# Reading a nanobody interface on an ArsR-type protein

The target was a bacterial HTH ArsR-type domain-containing protein: MKKTASAFKAIGEPNRLKIVELLSSGEKCVCEIEAALDLPQNLVSHHLRVLREADLITVCCEAQWKHYSLNKKSINSLAKNLQNLTHKKCSNISPRKSCTL

The starting binder was a nanobody of 124 residues: EVQLVESGGGLVQPGGSLRLSCAASGRISDIGFMGWYRQAPGKGRELVAGIVIKYDRTGYADSVKGRFTISRDNAKNTLYLQMNSLRPEDTAVYYCAFLKVYRTDDGILVDYYWGQGTLVTVSS

Backbone model:
Amino acid sequence: MKKTASAFKAIGEPNRLKIVELLSSGEKCVCEIEAALDLPQNLVSHHLRVLREADLITVCCEAQWKHYSLNKKSINSLAKNLQNLTHKKCSNISPRKSCTL
Amino acid sequence: EVQLVESGGGLVQPGGSLRLSCAASGRISDIGFMGWYRQAPGKGRELVAGIVIKYDRTGYADSVKGRFTISRDNAKNTLYLQMNSLRPEDTAVYYCAFLKVYRTDDGILVDYYWGQGTLVTVSS
């Protein structure tokens, strides 16, 4: 639950969500991300760090020009965790009453 | 809406030089990214050099740093890649690209415009 909440907090920021959208089309360098977000490089680096620490993106350090990709495994796990909340079975005793409060 | 045409590729000996040109037709916005990408046979496409348009900030892959220089001529709407000290591992199809950014209320959309590519072969 803590890991799931931290991941949602990381992507629940407009610029960080935009980064996730950008990376859905494939790997990008920090320069491509900077250009797309139209933000100073230090702010972009901050957002990338938050996303990486939440394990939502991975970095490939080919020298000083870093490239970033979605961590699809982690993002898919997060989506599954949300789906599990909506699919969690109520008690076999009375599903309508248990689910509708 | 934006078309990119590369030129300047060819066969060159190791240690030689080439200058690639990318002529853009249509409007290049003040925001976005222009770059040179390359794809060697059996490999993925990689970014070689790029310019963040708003800040005129250039960047290079480590494999070409110090040997390649990217530049723009805004009056001619043209992007250049000067390639010096060429090596056999620089052999690839080189593509010019423009990353166009569309901003909406709910997010951003990006679209890449690609040229058809120009072949660079470095061989003795």

Every structure and binding effect here was computed, and none was measured. Numbering runs sequentially along each chain, without an antibody scheme.

Let's begin with the site. The target offered a helical stretch from Cys31 to Leu37, an acidic Asp38 just beyond it, and Lys18, Glu21 and Leu22 on another helix. The binder's CDR1 lay over the target's Cys31 and Glu32, CDR2 faced Glu34 and Asp38, and CDR3 reached across Ala36 toward Lys18. The binder's framework rested against the target's Trp65.

## The helical face and its edges

The first design combined Phe33Tyr and Gly59Val. The binder's Phe33 had packed against the target's Cys31 and Glu32, while Gly59 grazed Trp65. Think of the pair as neutral for predicted binding. Tyr33 kept only the target's Cys31, and Val59 settled against Cys31 and Trp65, so gains and losses may have cancelled. The starting sequence remained the running best.

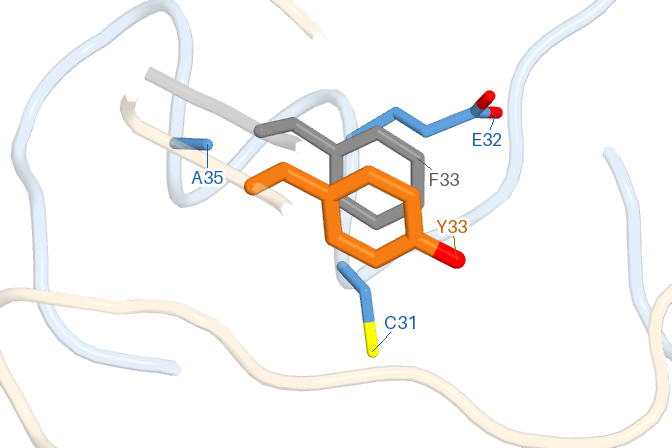
Phe33Tyr beside the target's Cys31, Glu32 and Ala35, with the old side chain gray, the new one orange and target residues blue. Dashes in these pictures mark polar contacts in a single prediction; a bond that most other predictions lack is treated as absent in the text.

Next, Phe33Tyr came with Ile108Gln, replacing a CDR3 side chain that lay against the target's Lys18, Ala36 and Leu37. Predicted affinity turned out about the same, and neither was kept. Gln108 hydrogen-bonded to the target's Lys18 through its own backbone and also bonded to Leu37's backbone, perhaps compensating for the lost packing.

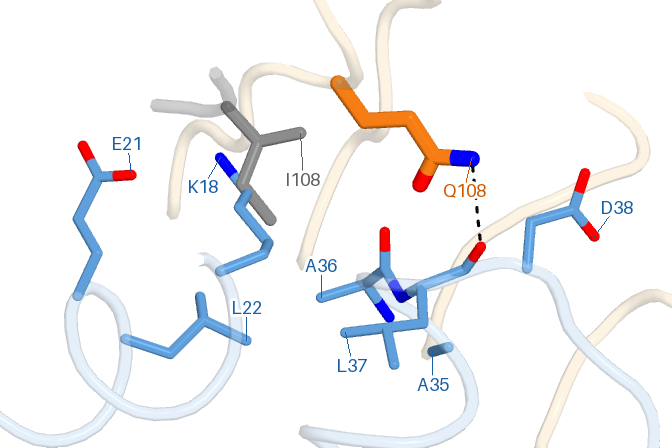
Ile108Gln with the target's Lys18, Ala36, Leu37 and their neighbours.

Arg57Val and Arg103Ile removed arginines that had, respectively, formed a salt bridge with the target's Glu34 and hydrogen-bonded to the backbone of Ala36 and Leu37. The predicted direction for binding was downward, and the pair was dropped. The model could not place this binder reliably. Neither hydrophobic side chain could supply those polar bonds, though their separate costs are unknown.

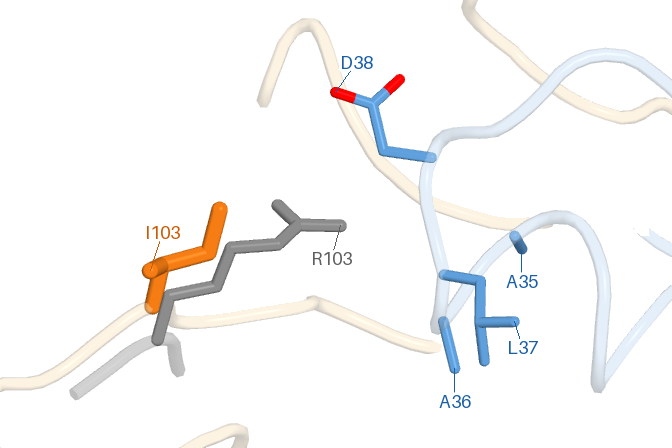
Arg103Ile near the target's Ala35 through Asp38.

Arg103Glu then changed the same backbone-binding arginine, alongside Tyr55Leu at a residue brushing the target's Glu34, Asp38 and Leu39. Modeling suggested that the binder lost affinity, so these too were dropped. Again no trustworthy pose emerged. Glutamate cannot donate hydrogen bonds to backbone carbonyls and might be repelled by the target's Asp38, but Leu55 may also have contributed.

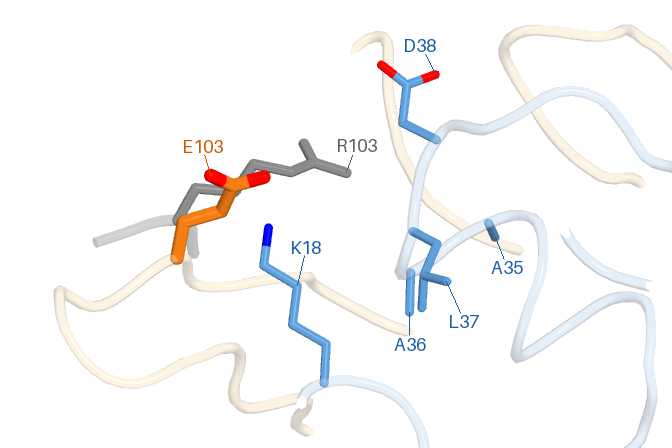
Arg103Glu with the target's Lys18 and Ala35 through Asp38.

Gly107Ser came alone, at a CDR3 position that only skimmed the target's Lys18 and Glu21. The change increased the binder's predicted affinity, making this the running best. Ser107 hydrogen-bonded to the target's Glu21. A small hydroxyl group probably suited the spot because it could reach the carboxylate without crowding the loop.

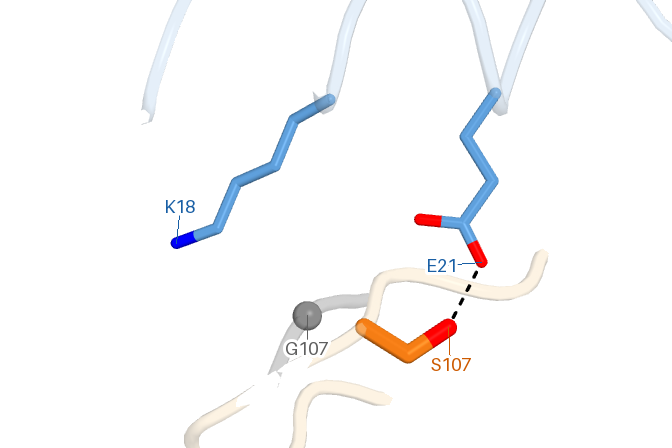
Gly107Ser beside the target's Lys18 and Glu21.

Gly50Thr and Leu109Lys followed. The binder's Gly50 had lightly met the target's Trp65, and Leu109 had no lasting partner. On this target they were a probable wash, and were not kept. Thr50 only grazed the target's Cys31 and Trp65, and Lys109 stayed unengaged, which likely left little to gain.

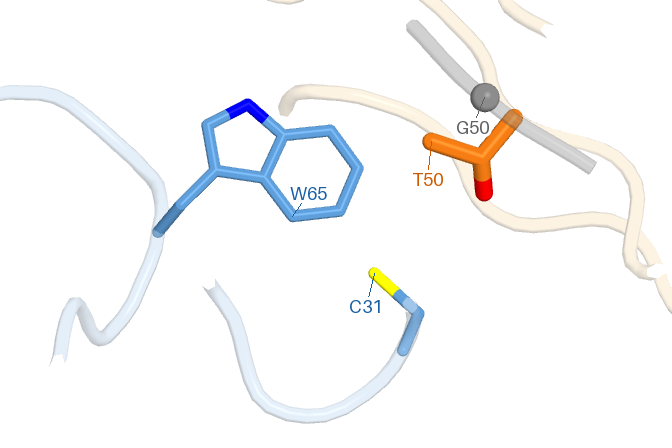
Gly50Thr near the target's Cys31 and Trp65.

Phe33Asn and Tyr112Asn replaced a ring then covering the target's Cys31, Glu32 and Ala35, and another whose hydroxyl bonded to Glu32. Think of this as a large downgrade to predicted binding; it was discarded. No dependable placement was found. Two short polar side chains presumably left this face of the helix poorly covered, although neither can be blamed alone.

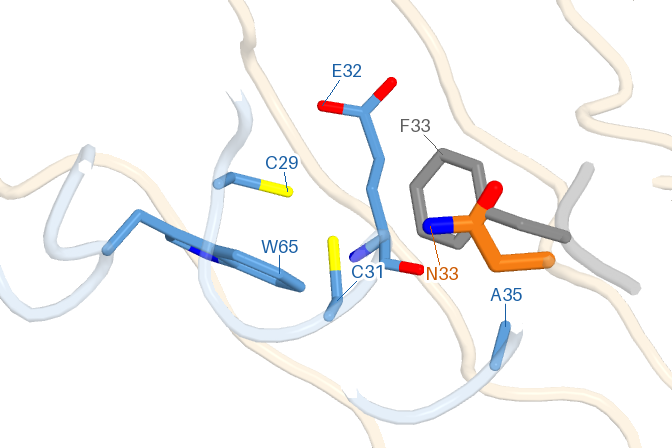
Phe33Asn with the target's Cys29, Cys31, Glu32, Ala35 and Trp65.

## CDR3 and the neighbouring CDR1

Now consider Leu99Met with Arg103Asn. The binder's Leu99 had packed on the target's Glu32, and Arg103 at this point bonded to Ala36's backbone. Predicted affinity turned out higher, and both joined Ser107 in the running best.

Met99 reached the target's Ala36 as well as Glu32, while Asn103 kept the backbone bond and added one to Lys18. The backbone of the binder's Thr104 also engaged that lysine, though Ser107 lost its bond to Glu21. An amide can both donate and accept hydrogen bonds, which may suit a spot between a carbonyl and a lysine. The two substitutions share the credit.

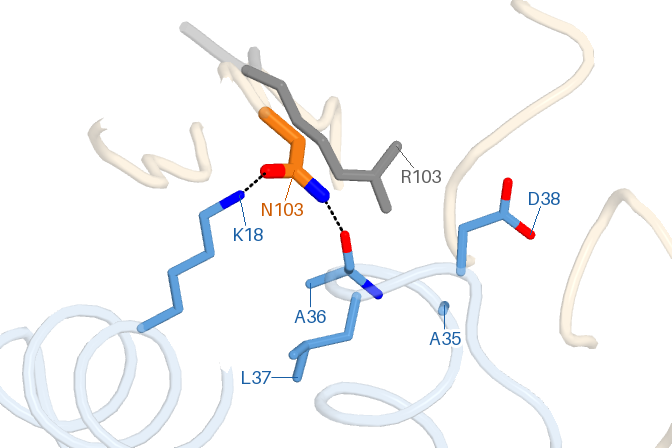
Arg103Asn with the target's Lys18 and Ala35 through Asp38.

Gly59Val returned with Val110Tyr. The glycine had been just within reach of the target's Trp65, and the valine had rested on Leu22. Predicted binding moved downward, and the running best stood. Val59 packed on the target's Trp65, and Tyr110 added bonds to Ser25 and Lys28. Yet the binder's Phe33 and Tyr37 lost the target's Glu32, and Met99 lost Ala36. Added bulk may have bought peripheral contacts at the centre's expense.

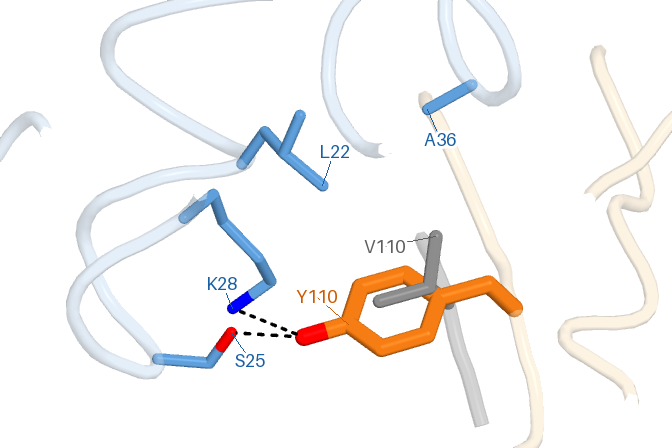
Val110Tyr with the target's Leu22, Ser25, Lys28 and Ala36.

Phe33Leu and Tyr112Phe revisited the residues that packed on the target's Cys31 and Glu32 and hydrogen-bonded to Glu32, respectively. Modeling suggested that the binder roughly retained its affinity, and neither was adopted. Leu33 shifted to the target's Ala35, and Phe112 merely brushed Glu32. Compared with the asparagine pair, this suggested that hydrophobic bulk mattered more than the tyrosine hydroxyl.

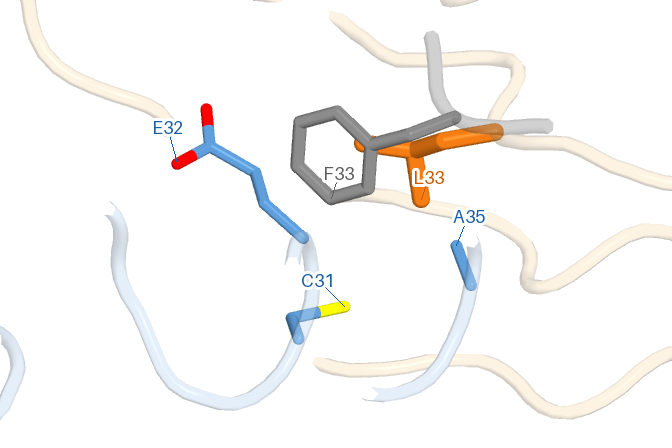
Phe33Leu beside the target's Cys31, Glu32 and Ala35.

Asn103Leu, on its own, replaced the amide linking the target's Lys18 and Ala36 backbone. The change decreased predicted affinity and was set aside. Leu103 packed against the target's Lys18 but made neither hydrogen bond, and the binder's Ser107 regaining Glu21 did not make up for it. Here was cleaner evidence that this position favored a polar side chain.

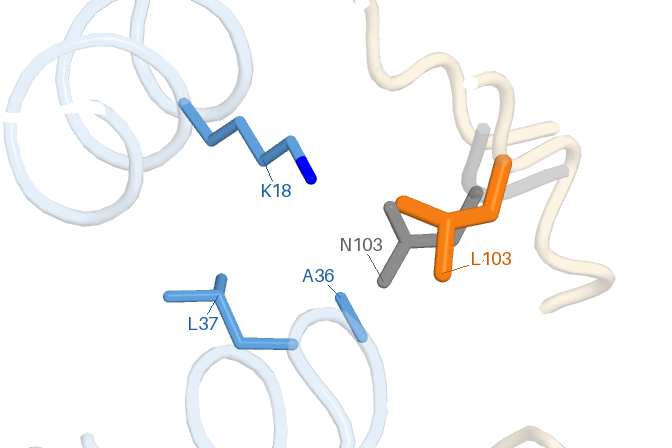
Asn103Leu with the target's Lys18, Ala36 and Leu37.

Then Phe33Leu appeared alone, taking the ring off the target's Cys31 and Glu32. It was a probable wash for binding, so phenylalanine stayed. Leu33 again found the target's Ala35, while the binder's Leu47 took up Cys31. A neighbour could apparently cover some of the vacated surface.

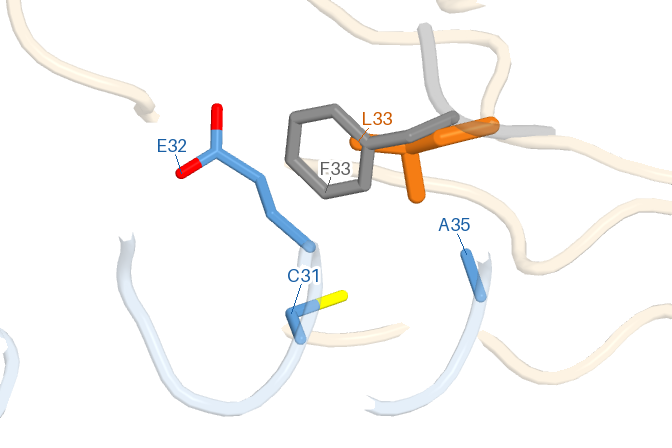
Phe33Leu as a lone substitution, near the target's Cys31, Glu32 and Ala35.

The next design paired that same Phe33Leu with Val110Phe, at the valine resting on the target's Leu22. Think of this pair as a predicted downgrade, also left behind. Phe110 reached the target's Lys28 too, but Leu33 made only glancing contact, and both Met99 and Asn103 of the binder lost the target's Ala36. Since Phe33Leu alone had been neutral, the ring at 110 was the likelier cause, echoing the tyrosine there.

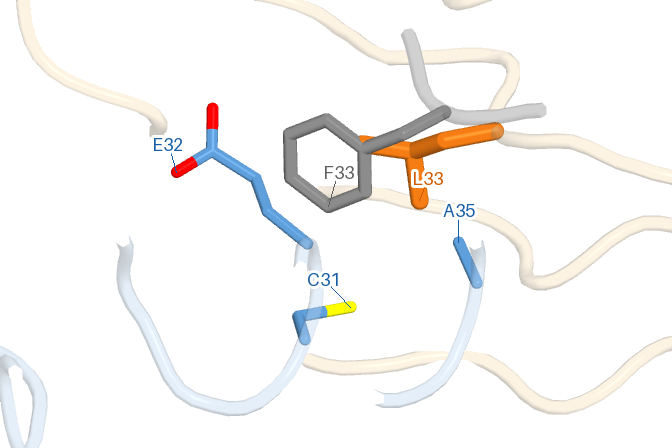
Phe33Leu, from the design with Val110Phe, beside the target's Cys31, Glu32 and Ala35.

Ser107Gln and Ile108Phe changed adjacent residues. The serine now only skimmed the target's Lys18 and Glu21, whereas the isoleucine nestled among Lys18, Glu21, Leu22, Ala36 and Leu37. Predicted affinity turned out essentially unchanged, and the running best held. Gln107 had no persistent partner, and Phe108 kept just the target's Lys18 and Ala36. The contacts do not explain why those losses cost so little.

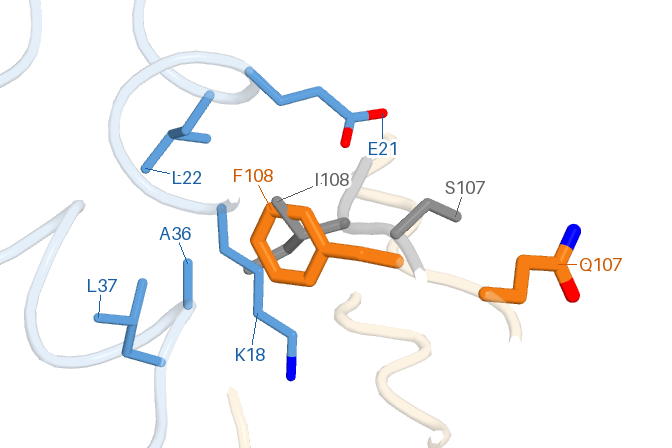
Ile108Phe and Ser107Gln with the target's Lys18, Glu21, Leu22, Ala36 and Leu37.

Met99Phe replaced the side chain spanning the target's Glu32 and Ala36. The predicted direction was downward, so methionine stayed. Phe99 touched the target's Glu32 but no longer Ala36. A rigid ring probably followed the helix surface less well than a flexible chain.

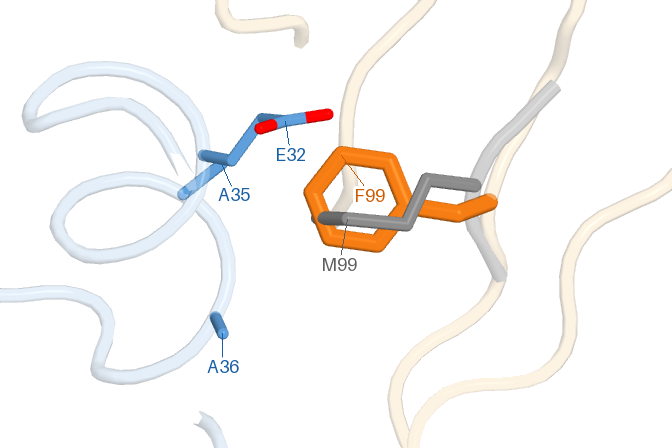
Met99Phe with the target's Glu32, Ala35 and Ala36.

## Around the target's Ala35 and Asp38

In CDR2 came Tyr55Arg and Asp56Gly. The binder's Tyr55 had by now hydrogen-bonded to the target's Asp38, while Asp56 had no steady partner. Modeling suggested that the binder gained affinity, and this became the running best.

Arg55 formed a salt bridge with the target's Asp38, bonded to its backbone, and lay along Leu39 and Pro40. Arginine offers both a charged tip and a long stem for packing, which fits that pattern. Gly56 stayed out of contact, but removing a negative charge near an acidic patch, or freeing the loop, may also have helped.

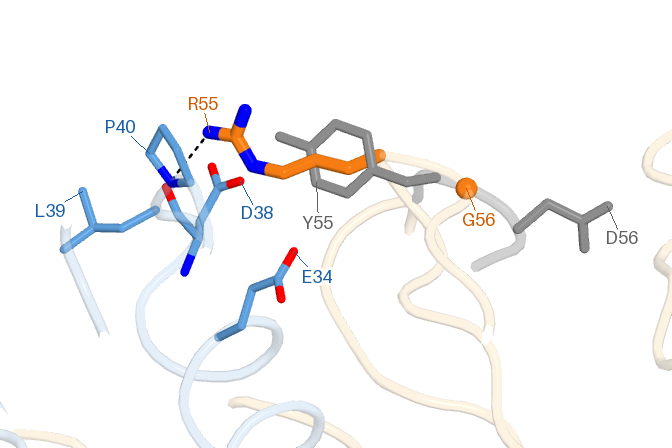
Tyr55Arg and Asp56Gly with the target's Glu34, Asp38, Leu39 and Pro40.

Gly32Ser and Asn103His altered a glycine grazing the target's Ala35 and the asparagine bonded to Lys18 and Ala36. Together they decreased predicted affinity and were not kept. Ser32 packed on the target's Ala35, and His103 held the Ala36 backbone, but neither it nor the binder's Thr104 bonded to Lys18. Losing that lysine is a plausible reason, though the serine's role was not isolated.

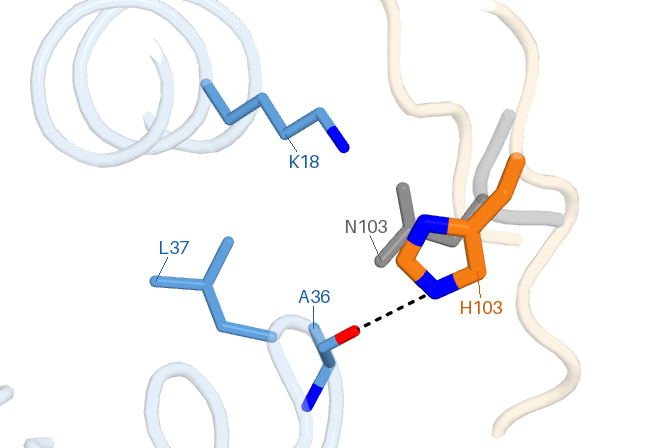
Asn103His with the target's Lys18, Ala36 and Leu37.

## What the target asks of a binder

The overall best carried Tyr55Arg, Asp56Gly, Leu99Met, Arg103Asn and Gly107Ser. It was predicted to bind far better than the start, with moderate confidence in the modelled interface.

Its sequence was: EVQLVESGGGLVQPGGSLRLSCAASGRISDIGFMGWYRQAPGKGRELVAGIVIKRGRTGYADSVKGRFTISRDNAKNTLYLQMNSLRPEDTAVYYCAFMKVYNTDDSILVDYYWGQGTLVTVSS

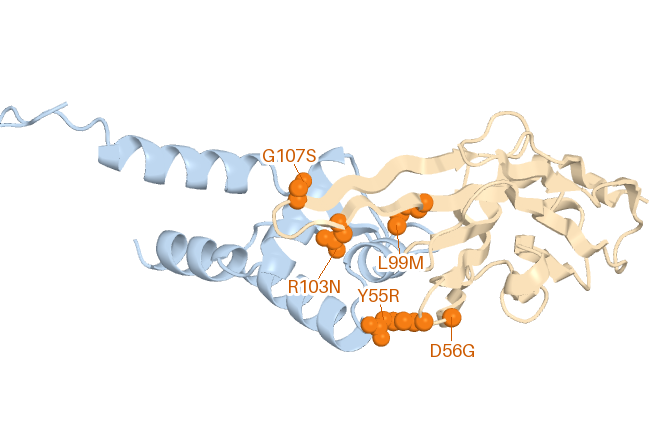
The final complex, with the target pale blue, the binder pale orange and side chains that differ from the start as orange spheres.

The predictions favor positive charge in CDR2, with the binder's Lys54 and Arg55 facing the target's Asp38, and Arg57 facing Glu34. Over the central helix, they favor hydrophobic cover: phenylalanine or leucine at binder position 33, and flexible methionine at 99. Binder position 112 accepted either tyrosine or phenylalanine.

Toward the target's Lys18 and Glu21, the predictions favor compact polar residues, with Asn103 bridging Lys18 and the Ala36 backbone, and Ser107 within reach of Glu21. The binder's Ile108 packed broadly but tolerated replacement, while a small Val110 suited the target's Leu22. Framework contacts with the target's Gln64 and Trp65 completed the interface.

The predictions argue against rings at binder positions 99 and 110, a hydrophobic or possibly acidic residue at 103, and shrinking both 33 and 112 to small polar side chains. New contacts at the rim did not help when the binder also loosened its hold on the target's Glu32 and Ala36.